# Antibody recognition of a Leuconostoc helix-turn-helix regulator

The target is a helix-turn-helix transcriptional regulator from Leuconostoc, or possibly one domain of it.

Target sequence: MLDQTHYRQMTDEQLKQVTGGHQLPKNLLTLRTGAQLSRRALAEKLNVCTSTIARYEEGKRVPDVDLIIQMAALFNTTCDRMLK

Starting antibody Fv: VH: QVQLVESGGGVVRPGRSLRLSCAASGFTFSDYAMNWVRQAPGKGLEWVAYISRNGRVIYYRDSVKGRFTISRDDSKNTLYLQMNSLRTEDTAVYYCARDSGPYISLLESPYGMDVWGLGTTVTVSS VL: DIVMTQSPLSLSVTPGEPASISCRSSQSLGEGDGFIDLDWYLQKPGHSPQLLIYLVSKRFSGVPDRFSGSGSGTEYTLKISRVEAEDVGVYYCMQEDQDLSTFGQGTKLEIK

Co-folded model of the target and the binder:
């Protein structure tokens, strides 16, 4: 479990969700726009290309576990909520 | 006071190299992405290169890719542009500009290039 | 690359009259989510550029409220409700919505 707020390391079941049928693209879009961030602004906070954020939200690329944990911390939510 | 100061411009022949520096002061340099923007005499603004806060994400306009290298040294609060294989069409005033920064204040998180230097002139001529 | 096309390229305005500058992108910006990195800059004669508007319509700190921005998709507009002598210069739109950023050609505003 990370030492931050209420989120934790991903479980084996959450890791399986990352590979098949997760809702991360829609949830990331919702969280980003709810925080009033452009894709560029989110990319800067996560140290990735703007096009990488676009690919995540379009479902064309899946973030690695470390990045999902960073997203959960950034949005003050859990990895489970990011994926379901 | 927030400030960016470019240096390293000059007159050079085509094919030569030049290195521009941009000294930053009055803000936490490592919190900001940075840009180089140029303006040829009598012409409009042209974006040249971008470097992210941690230096991992770098973009170049196509016409300079492979010839120019953007870099930063956060310990010296300095942005650089190494310009190799210079061409006459690279003649311009070169500006450094601070891009989007951290969201330190939820109420005042500006986007865009909010601080610009005064520019340094590069002339490439035979 | 996204091409940004401004019109008009030159504008001569009587003081106190409105001005409108348009900027068209070669493809739609912002993917329909409403957070579009489209900026407007002013370069006054002999000066460095300065930020006026970011995210299509948000005025940067210290920019008078006679400046406003609007637009979506491929069409963006900067309006000045009443032009003043200090507004003279060249106006640029710029997109940062993709990895590579691009400026429009600029619109020179002069006072009649």
């Amino acid at each position: 479990m990370l030492d931050q707020t209420h989120y934790r390391q991903m479980t084996d079941e959450q890791l399986k969700q990352v590979t098949g049928g997760h809702q991360l693209p829609k949830n990331l879009l919702t969280l980003r726009t709810g925080a009033q961030l452009s894709r560029r602004a989110l990319a800067e906070k996560l140290n990735v290309c703007t096009s990488t954020i676009a690919r995540y939200e379009e479902g064309k690329r899946v973030p690695d576990v470390d990045l999902i944990i960073q997203m959960a911390a950034l949005f003050n939510t859990t990895c489970d909520r990011m994926l379901k | 006071q927030v400030q960016l100061v470019e240096s390293g411009g000059g007159v050079v022949r085509p094919g030569r190299s030049l290195r521009l520096s941009c000294a930053a002061s009055g803000f936490t340099f490592s919190d900001y992405a940075m840009n180089w923007v140029r303006q040829a005499p009598g012409k409009g603004l042209e974006w040249v290169a971008y470097i992210s806060r941690n230096g991992r994400v770098i973009y170049y306009r196509d016409s300079v890719k492979g010839r120019f290298t953007i870099s930063r040294d956060d310990s010296k609060n300095t942005l650089y542009l190494q310009m190799n294989s210079l061409r006459t069409e690279d003649t311009a005033v070169y500006y450094c500009a601070r891009d989007s920064g951290p969201y330190i204040s939820l109420l005042e998180s500006p986007y865009g290039m909010d601080v610009w230097g005064l520019g340094t002139t590069v002339t490439v001529s035979s | 690359d996204i091409v940004m096309t401004q019109s008009p390229l030159s504008l001569s305005v009587t003081p106190g009259e409105p001005a409108s500058i348009s900027c068209r992108s070669s493809q739609s910006l912002g993917e329909g989510d409403g957070f579009i990195d489209l900026d407007w800059y002013l370069q006054k004669p002999g000066h460095s550029p300065q930020l006026l508007i970011y995210l299509v319509s948000k005025r940067f700190s210290g920019v008078p409220d006679r400046f406003s921005g609007s637009g979506s998709g491929t069409e963006y507009t900067l309006k000045i409700s009443r032009v003043e002598a200090e507004d003279v210069g060249v106006y640029y739109c710029m997109q940062e919505d993709q990895d590579l950023s691009t400026f429009g050609q600029g619109t020179k505003l002069e006072i009649k």

The site runs from Arg32 to Ser51 of the target. A helix bearing Arg40, Ala41, Glu44 and Lys45 lies between two loops, Gln36 to Ser38 and Asn47 to Cys49. Antibody residues are marked HC (heavy chain) or LC (light chain), unmarked residues belong to the target, and numbering is sequential along each chain.

All structures and effects on binding are computed, so they are plausible estimates rather than measurements. Each candidate is compared with the parent, the best design so far.

## 1. HC D99E

The modelled interaction is essentially unchanged by HC D99E, and the parent stays. In CDR-H3, HC Asp99 forms a salt bridge with Arg40, whereas the longer glutamate only grazes it. Packing shifts elsewhere in the loop, which may compensate.

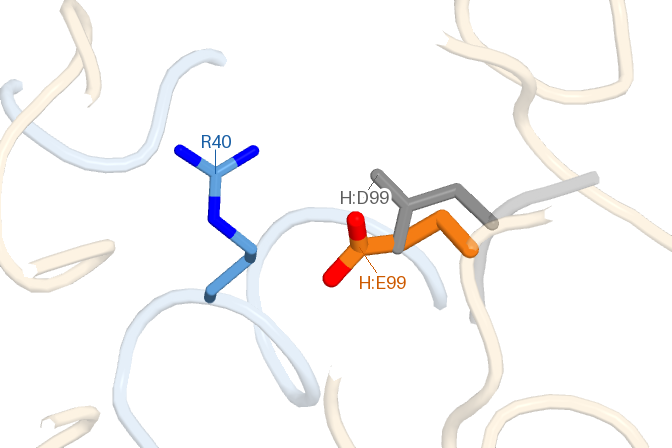
HC D99E beside Arg40, with the old side chain gray, the new one orange and the target blue. Only one of the repeated predictions is pictured each time, with dashes for its possible hydrogen bonds; some don't hold up in repeat predictions, and the text doesn't count them.

## 2. HC R56I

The predicted effect of HC R56I is negative. This CDR-H2 arginine has no stable target contact in the parent, and the candidate cannot be placed reliably, so contacts do not explain the loss.

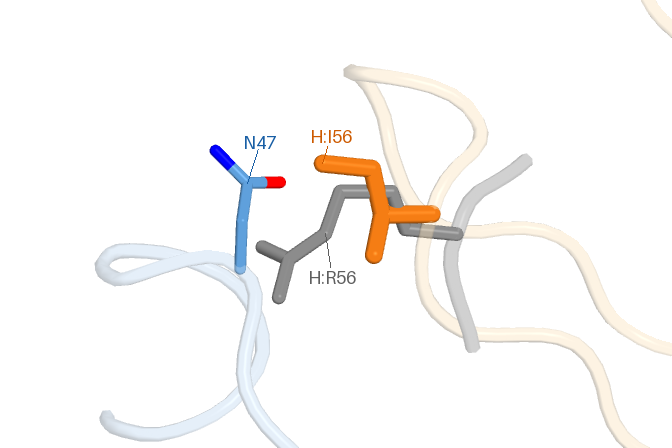
HC R56I near Asn47.

## 3. HC V57A, HC Y103Q and LC D37E

Together, these replacements weaken the modelled interaction. In the parent, HC Val57 rests on Val48 and Cys49, HC Tyr103 lies against Leu37 and Lys45, and LC Asp37 hydrogen-bonds to Ser38. Less nonpolar surface and a longer acid could disturb that fit, but the candidate's pose is uncertain.

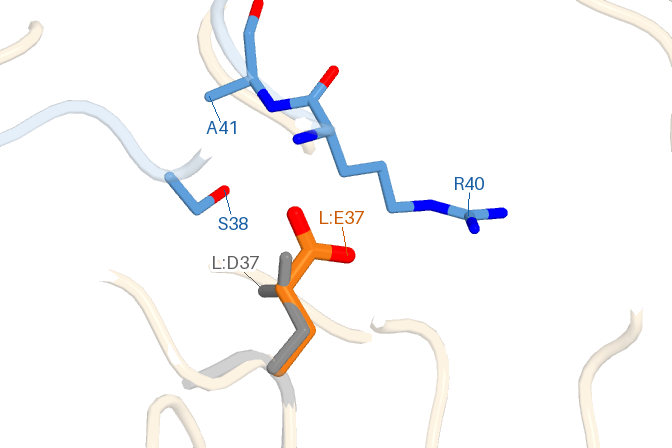
LC D37E, overlaid on the parent's pose, with Ser38, Arg40 and Ala41.

## 4. HC R53E, HC V57N and LC E96D

This combination has a negative predicted effect. The parent's HC Arg53 hydrogen-bonds to the Glu44 backbone, and LC Glu96 pairs with Arg40. No dependable pose emerges, so repulsion from Glu44, poorer packing on Val48 and a shorter reach toward Arg40 remain possibilities only.

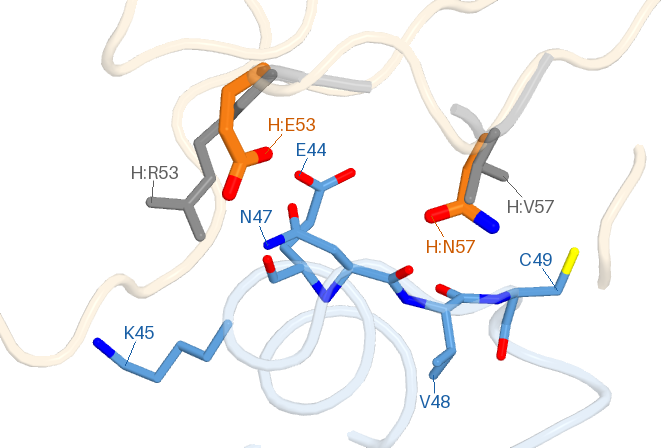
HC V57N and HC R53E, overlaid on the parent's pose, with Glu44, Lys45, Asn47, Val48 and Cys49.

## 5. HC S52N, HC D99E and LC E96A

With these replacements the modelled interaction gets much stronger, and the candidate becomes the parent. HC Asn52 in CDR-H2 hydrogen-bonds to Asn47, where serine had no steady partner. HC Glu99 here keeps the Arg40 salt bridge. LC Ala96 in CDR-L3 gives up its own bridge to Arg40 but retains its packing and backbone hydrogen bond.

Since HC D99E alone is neutral, the gain probably involves the new hydrogen bond, reduced crowding of acids around Arg40, or both.

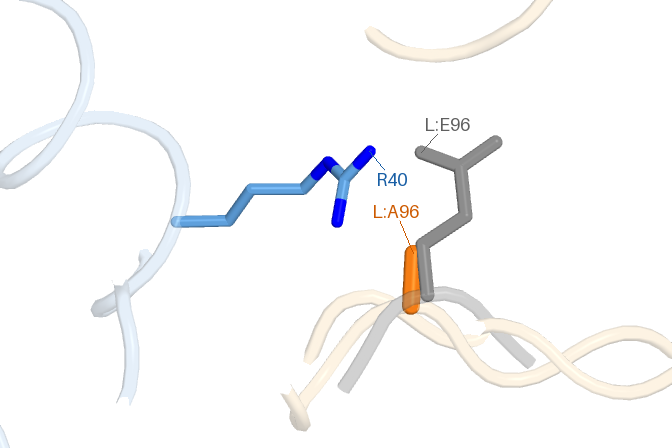
LC E96A beside Arg40.

## 6. LC D97A

LC D97A has a positive predicted effect and is carried forward. Aspartate and alanine both merely brush Thr50 from CDR-L3, so direct contacts offer no explanation. Removing a charge from an acidic loop may ease internal repulsion.

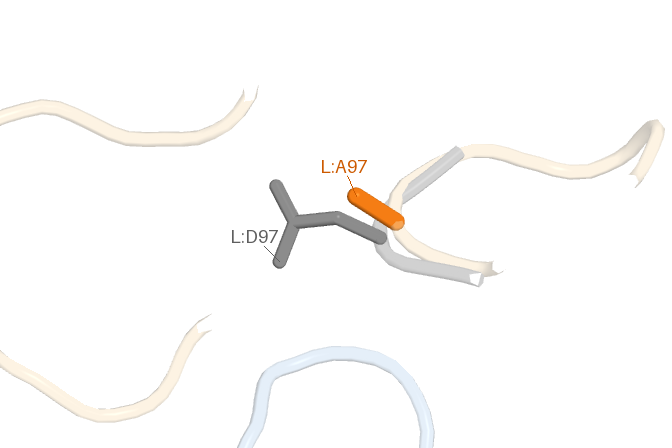
LC D97A, with no target residue close enough to draw.

## 7. HC S109D and LC D37S

The modelled interaction weakens with this pair. LC Ser37 in CDR-L1 preserves the hydrogen bond to Ser38 but lacks the aspartate's packing on Arg40, while HC Asp109 loses the serine's faint contact with Gln36 and Leu37. Losing an acid beside Arg40 is a plausible cost, though neither replacement is tested alone.

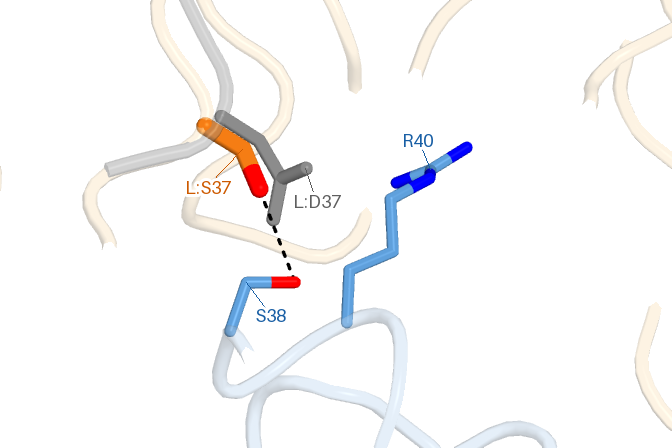
LC D37S with Ser38 and Arg40.

## 8. HC V57N and HC Y111N

Here the predicted effect is strongly negative. HC Tyr111 in CDR-H3 hydrogen-bonds to the backbone of Gln36 and Ser38 and covers Ser38 and Ala41, whereas asparagine scarcely reaches Ser38. HC Asn57 loosens the packing on Val48 and Cys49, and nearby hydrogen bonds to Asn47 and Thr50 disappear. The antibody appears to lose its hold on both target loops at once.

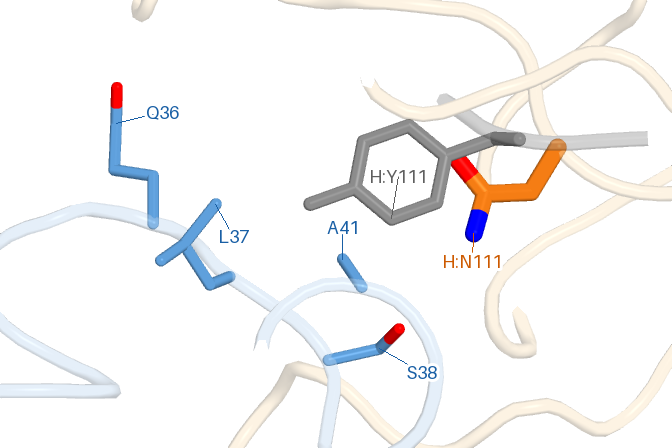
HC Y111N with Gln36, Leu37, Ser38 and Ala41.

## 9. HC A33H, HC S105Y and HC S109M

These replacements make the modelled interaction much weaker. HC His33 in CDR-H1 presses against Glu44, which alanine only skims, while HC Tyr50 and HC Arg53 lose hydrogen bonds to that residue. The ring may be displacing better partners, although HC Arg53 gains a salt bridge. Neither enlarged CDR-H3 side chain finds a lasting contact.

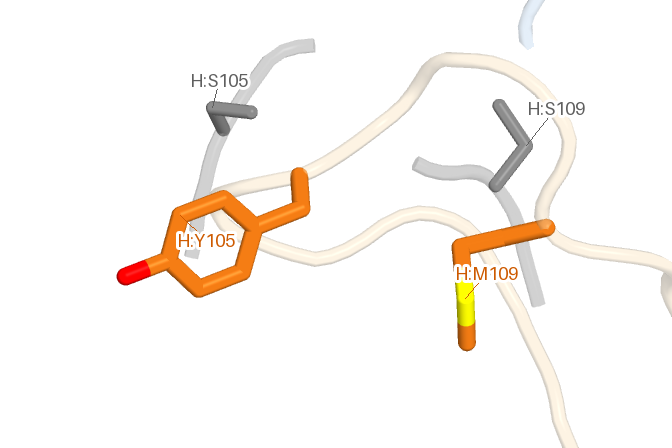
HC S109M and HC S105Y, with the parent overlaid on the new pose and no target residue in drawing range.

## 10. HC N35E and HC Y103W

The predicted effect of this pair is about neutral, and the parent is retained. HC Glu35 adds a salt bridge to Arg40, and HC Trp103 lies on Ala41 and Glu44, where the previous residues made only marginal contacts. The cost of burying another acid may offset these gains.

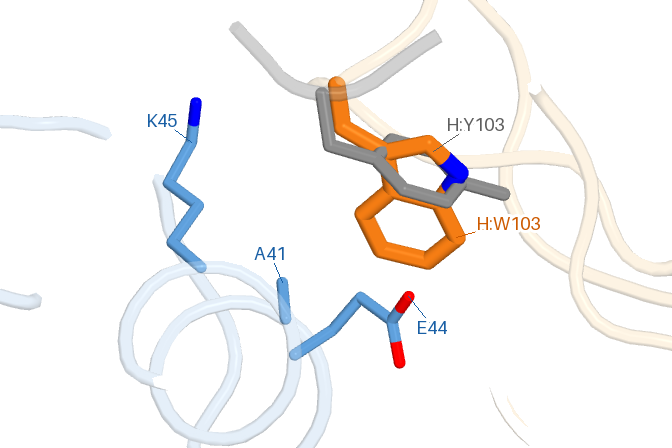
HC Y103W with Ala41, Glu44 and Lys45.

## 11. HC V57T, HC S105Y and HC E108R

A weaker modelled interaction follows from this set. HC Thr57 resembles valine in shape, yet keeps only a trace of contact with Val48, suggesting that a hydroxyl suits this nonpolar patch poorly. HC Tyr105 and HC Arg108 lose their predecessors' light contact with Lys45 and may share the responsibility.

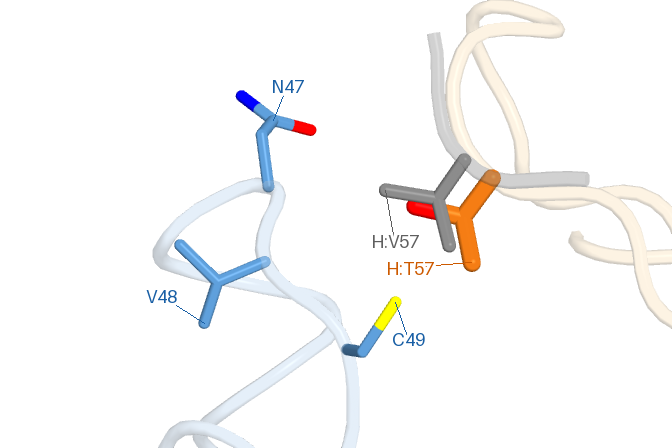
HC V57T with Asn47, Val48 and Cys49.

## 12. HC Y59F, HC L106K and LC L55R

The predicted effect is large and negative. HC Phe59 still rests on Cys49 but lacks the hydroxyl that bonds to the Thr50 backbone. In this parent, HC Leu106 nestles among Ala35, Lys45, Leu74 and Phe75, a largely nonpolar patch that the charged lysine abandons. A new hydrogen bond from LC Arg55 to the Gln36 backbone apparently cannot compensate.

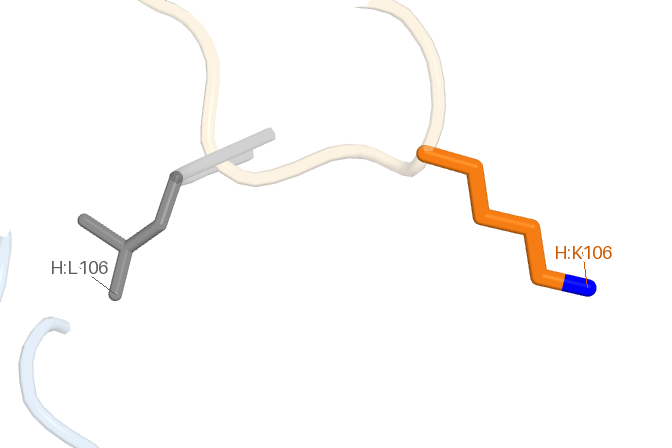
HC L106K, with the parent overlaid on the new pose and no target residue near enough to show.

## 13. LC G34P and LC F35Y

The modelled interaction gets stronger with these CDR-L1 replacements, and both pass into the parent. LC Pro34 settles against Thr33, where glycine had no steady contact, and may also stiffen the loop. LC Tyr35 preserves the phenylalanine's packing on Thr33, Gln36, Leu37 and Ser38. Elsewhere, HC Asn54 gains a hydrogen bond to Asn47, and HC Pro102 meets Leu37 and Ala41. The two contributions cannot be separated.

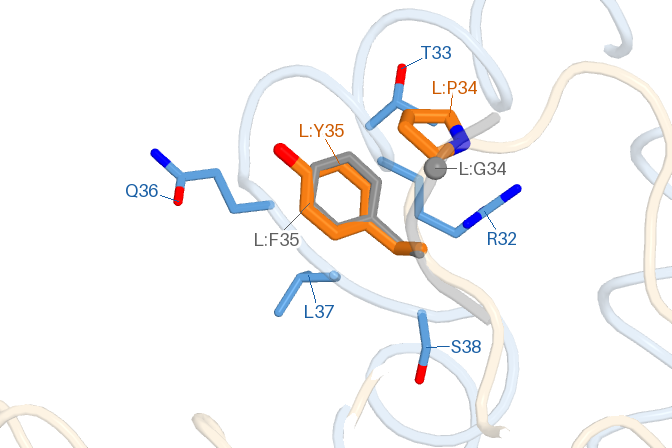
LC F35Y and LC G34P with Arg32, Thr33, Gln36, Leu37 and Ser38.

## 14. LC D37R and LC A96D

For this pair, the predicted effect is negative. LC Arg37 touches Ser38 but forfeits the aspartate's hydrogen bond there and its packing on Arg40. LC Asp96 adds a salt bridge to Arg40, which seemingly fails to make up for those losses or carries a cost of its own.

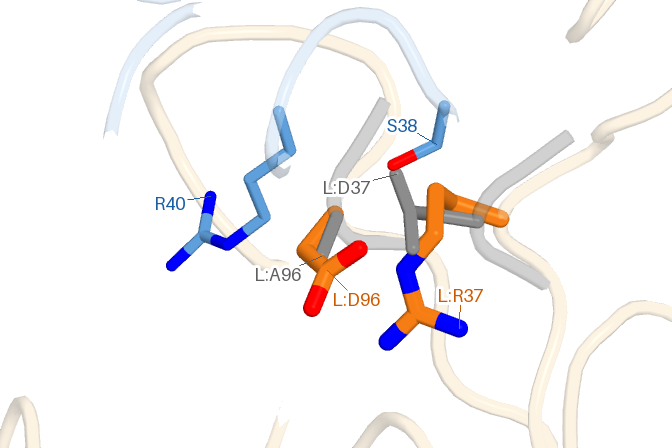
LC D37R and LC A96D with Ser38 and Arg40.

## 15. HC R56S

HC R56S leaves the modelled interaction about the same and is not adopted. The arginine lies against Asn47 in this parent, whereas serine hardly reaches it, and HC Asn54 loses its hydrogen bond there. Both contacts appear dispensable in this setting.

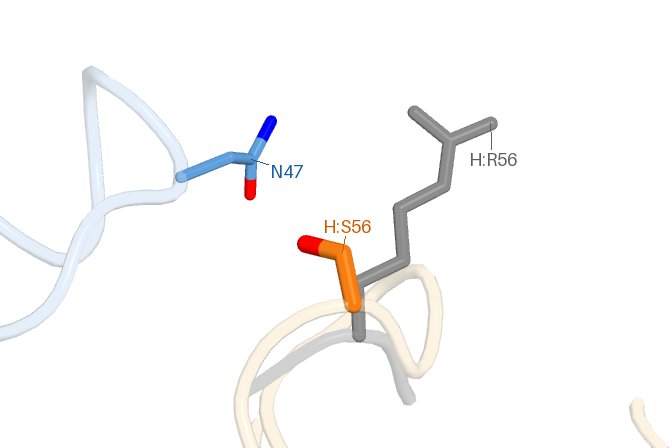
HC R56S near Asn47.

## The preferred design and what the site favors

Candidate 13 is the best overall, with a modelled interaction much stronger than the starting one and a confidently predicted interface. It carries HC S52N and D99E, together with LC G34P, F35Y, E96A and D97A.

Final sequence: VH: QVQLVESGGGVVRPGRSLRLSCAASGFTFSDYAMNWVRQAPGKGLEWVAYINRNGRVIYYRDSVKGRFTISRDDSKNTLYLQMNSLRTEDTAVYYCARESGPYISLLESPYGMDVWGLGTTVTVSS VL: DIVMTQSPLSLSVTPGEPASISCRSSQSLGEGDPYIDLDWYLQKPGHSPQLLIYLVSKRFSGVPDRFSGSGSGTEYTLKISRVEAEDVGVYYCMQAAQDLSTFGQGTKLEIK

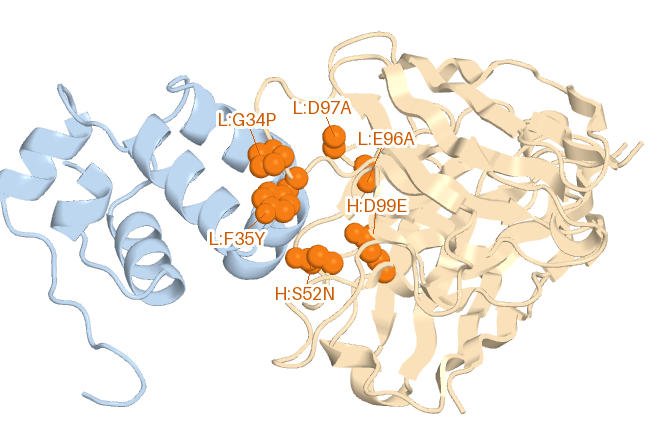
The final complex, with the target pale blue, the antibody pale orange and side chains that differ from the start as orange spheres.

At the central helix, the predictions favor meeting Arg40 with an acid at HC 99, the short LC Asp37 and the backbone of a small, neutral LC Ala96. Glu44 takes hydrogen bonds from HC Tyr50 and HC Arg53.

On one flank, they favor aromatic rings at HC 111 and LC 35 over Gln36 to Ser38, with LC Pro34 on Thr33 and LC Asp33 paired with Arg32. On the other, they favor nonpolar HC Val57 against Val48 and Cys49, surrounded by hydrogen bonds from HC Asn52 to Asn47, HC Tyr59 to Thr50, and LC Asp99 to Thr50 and Ser51.

They disfavor polar replacements at HC 57, loss of the tyrosines at HC 59 and 111, bulk at HC 33, and positive charge at LC 37 or HC 106, although these cautions all rest on combined replacements. Candidates that add further salt bridges to Arg40 show no predicted gain.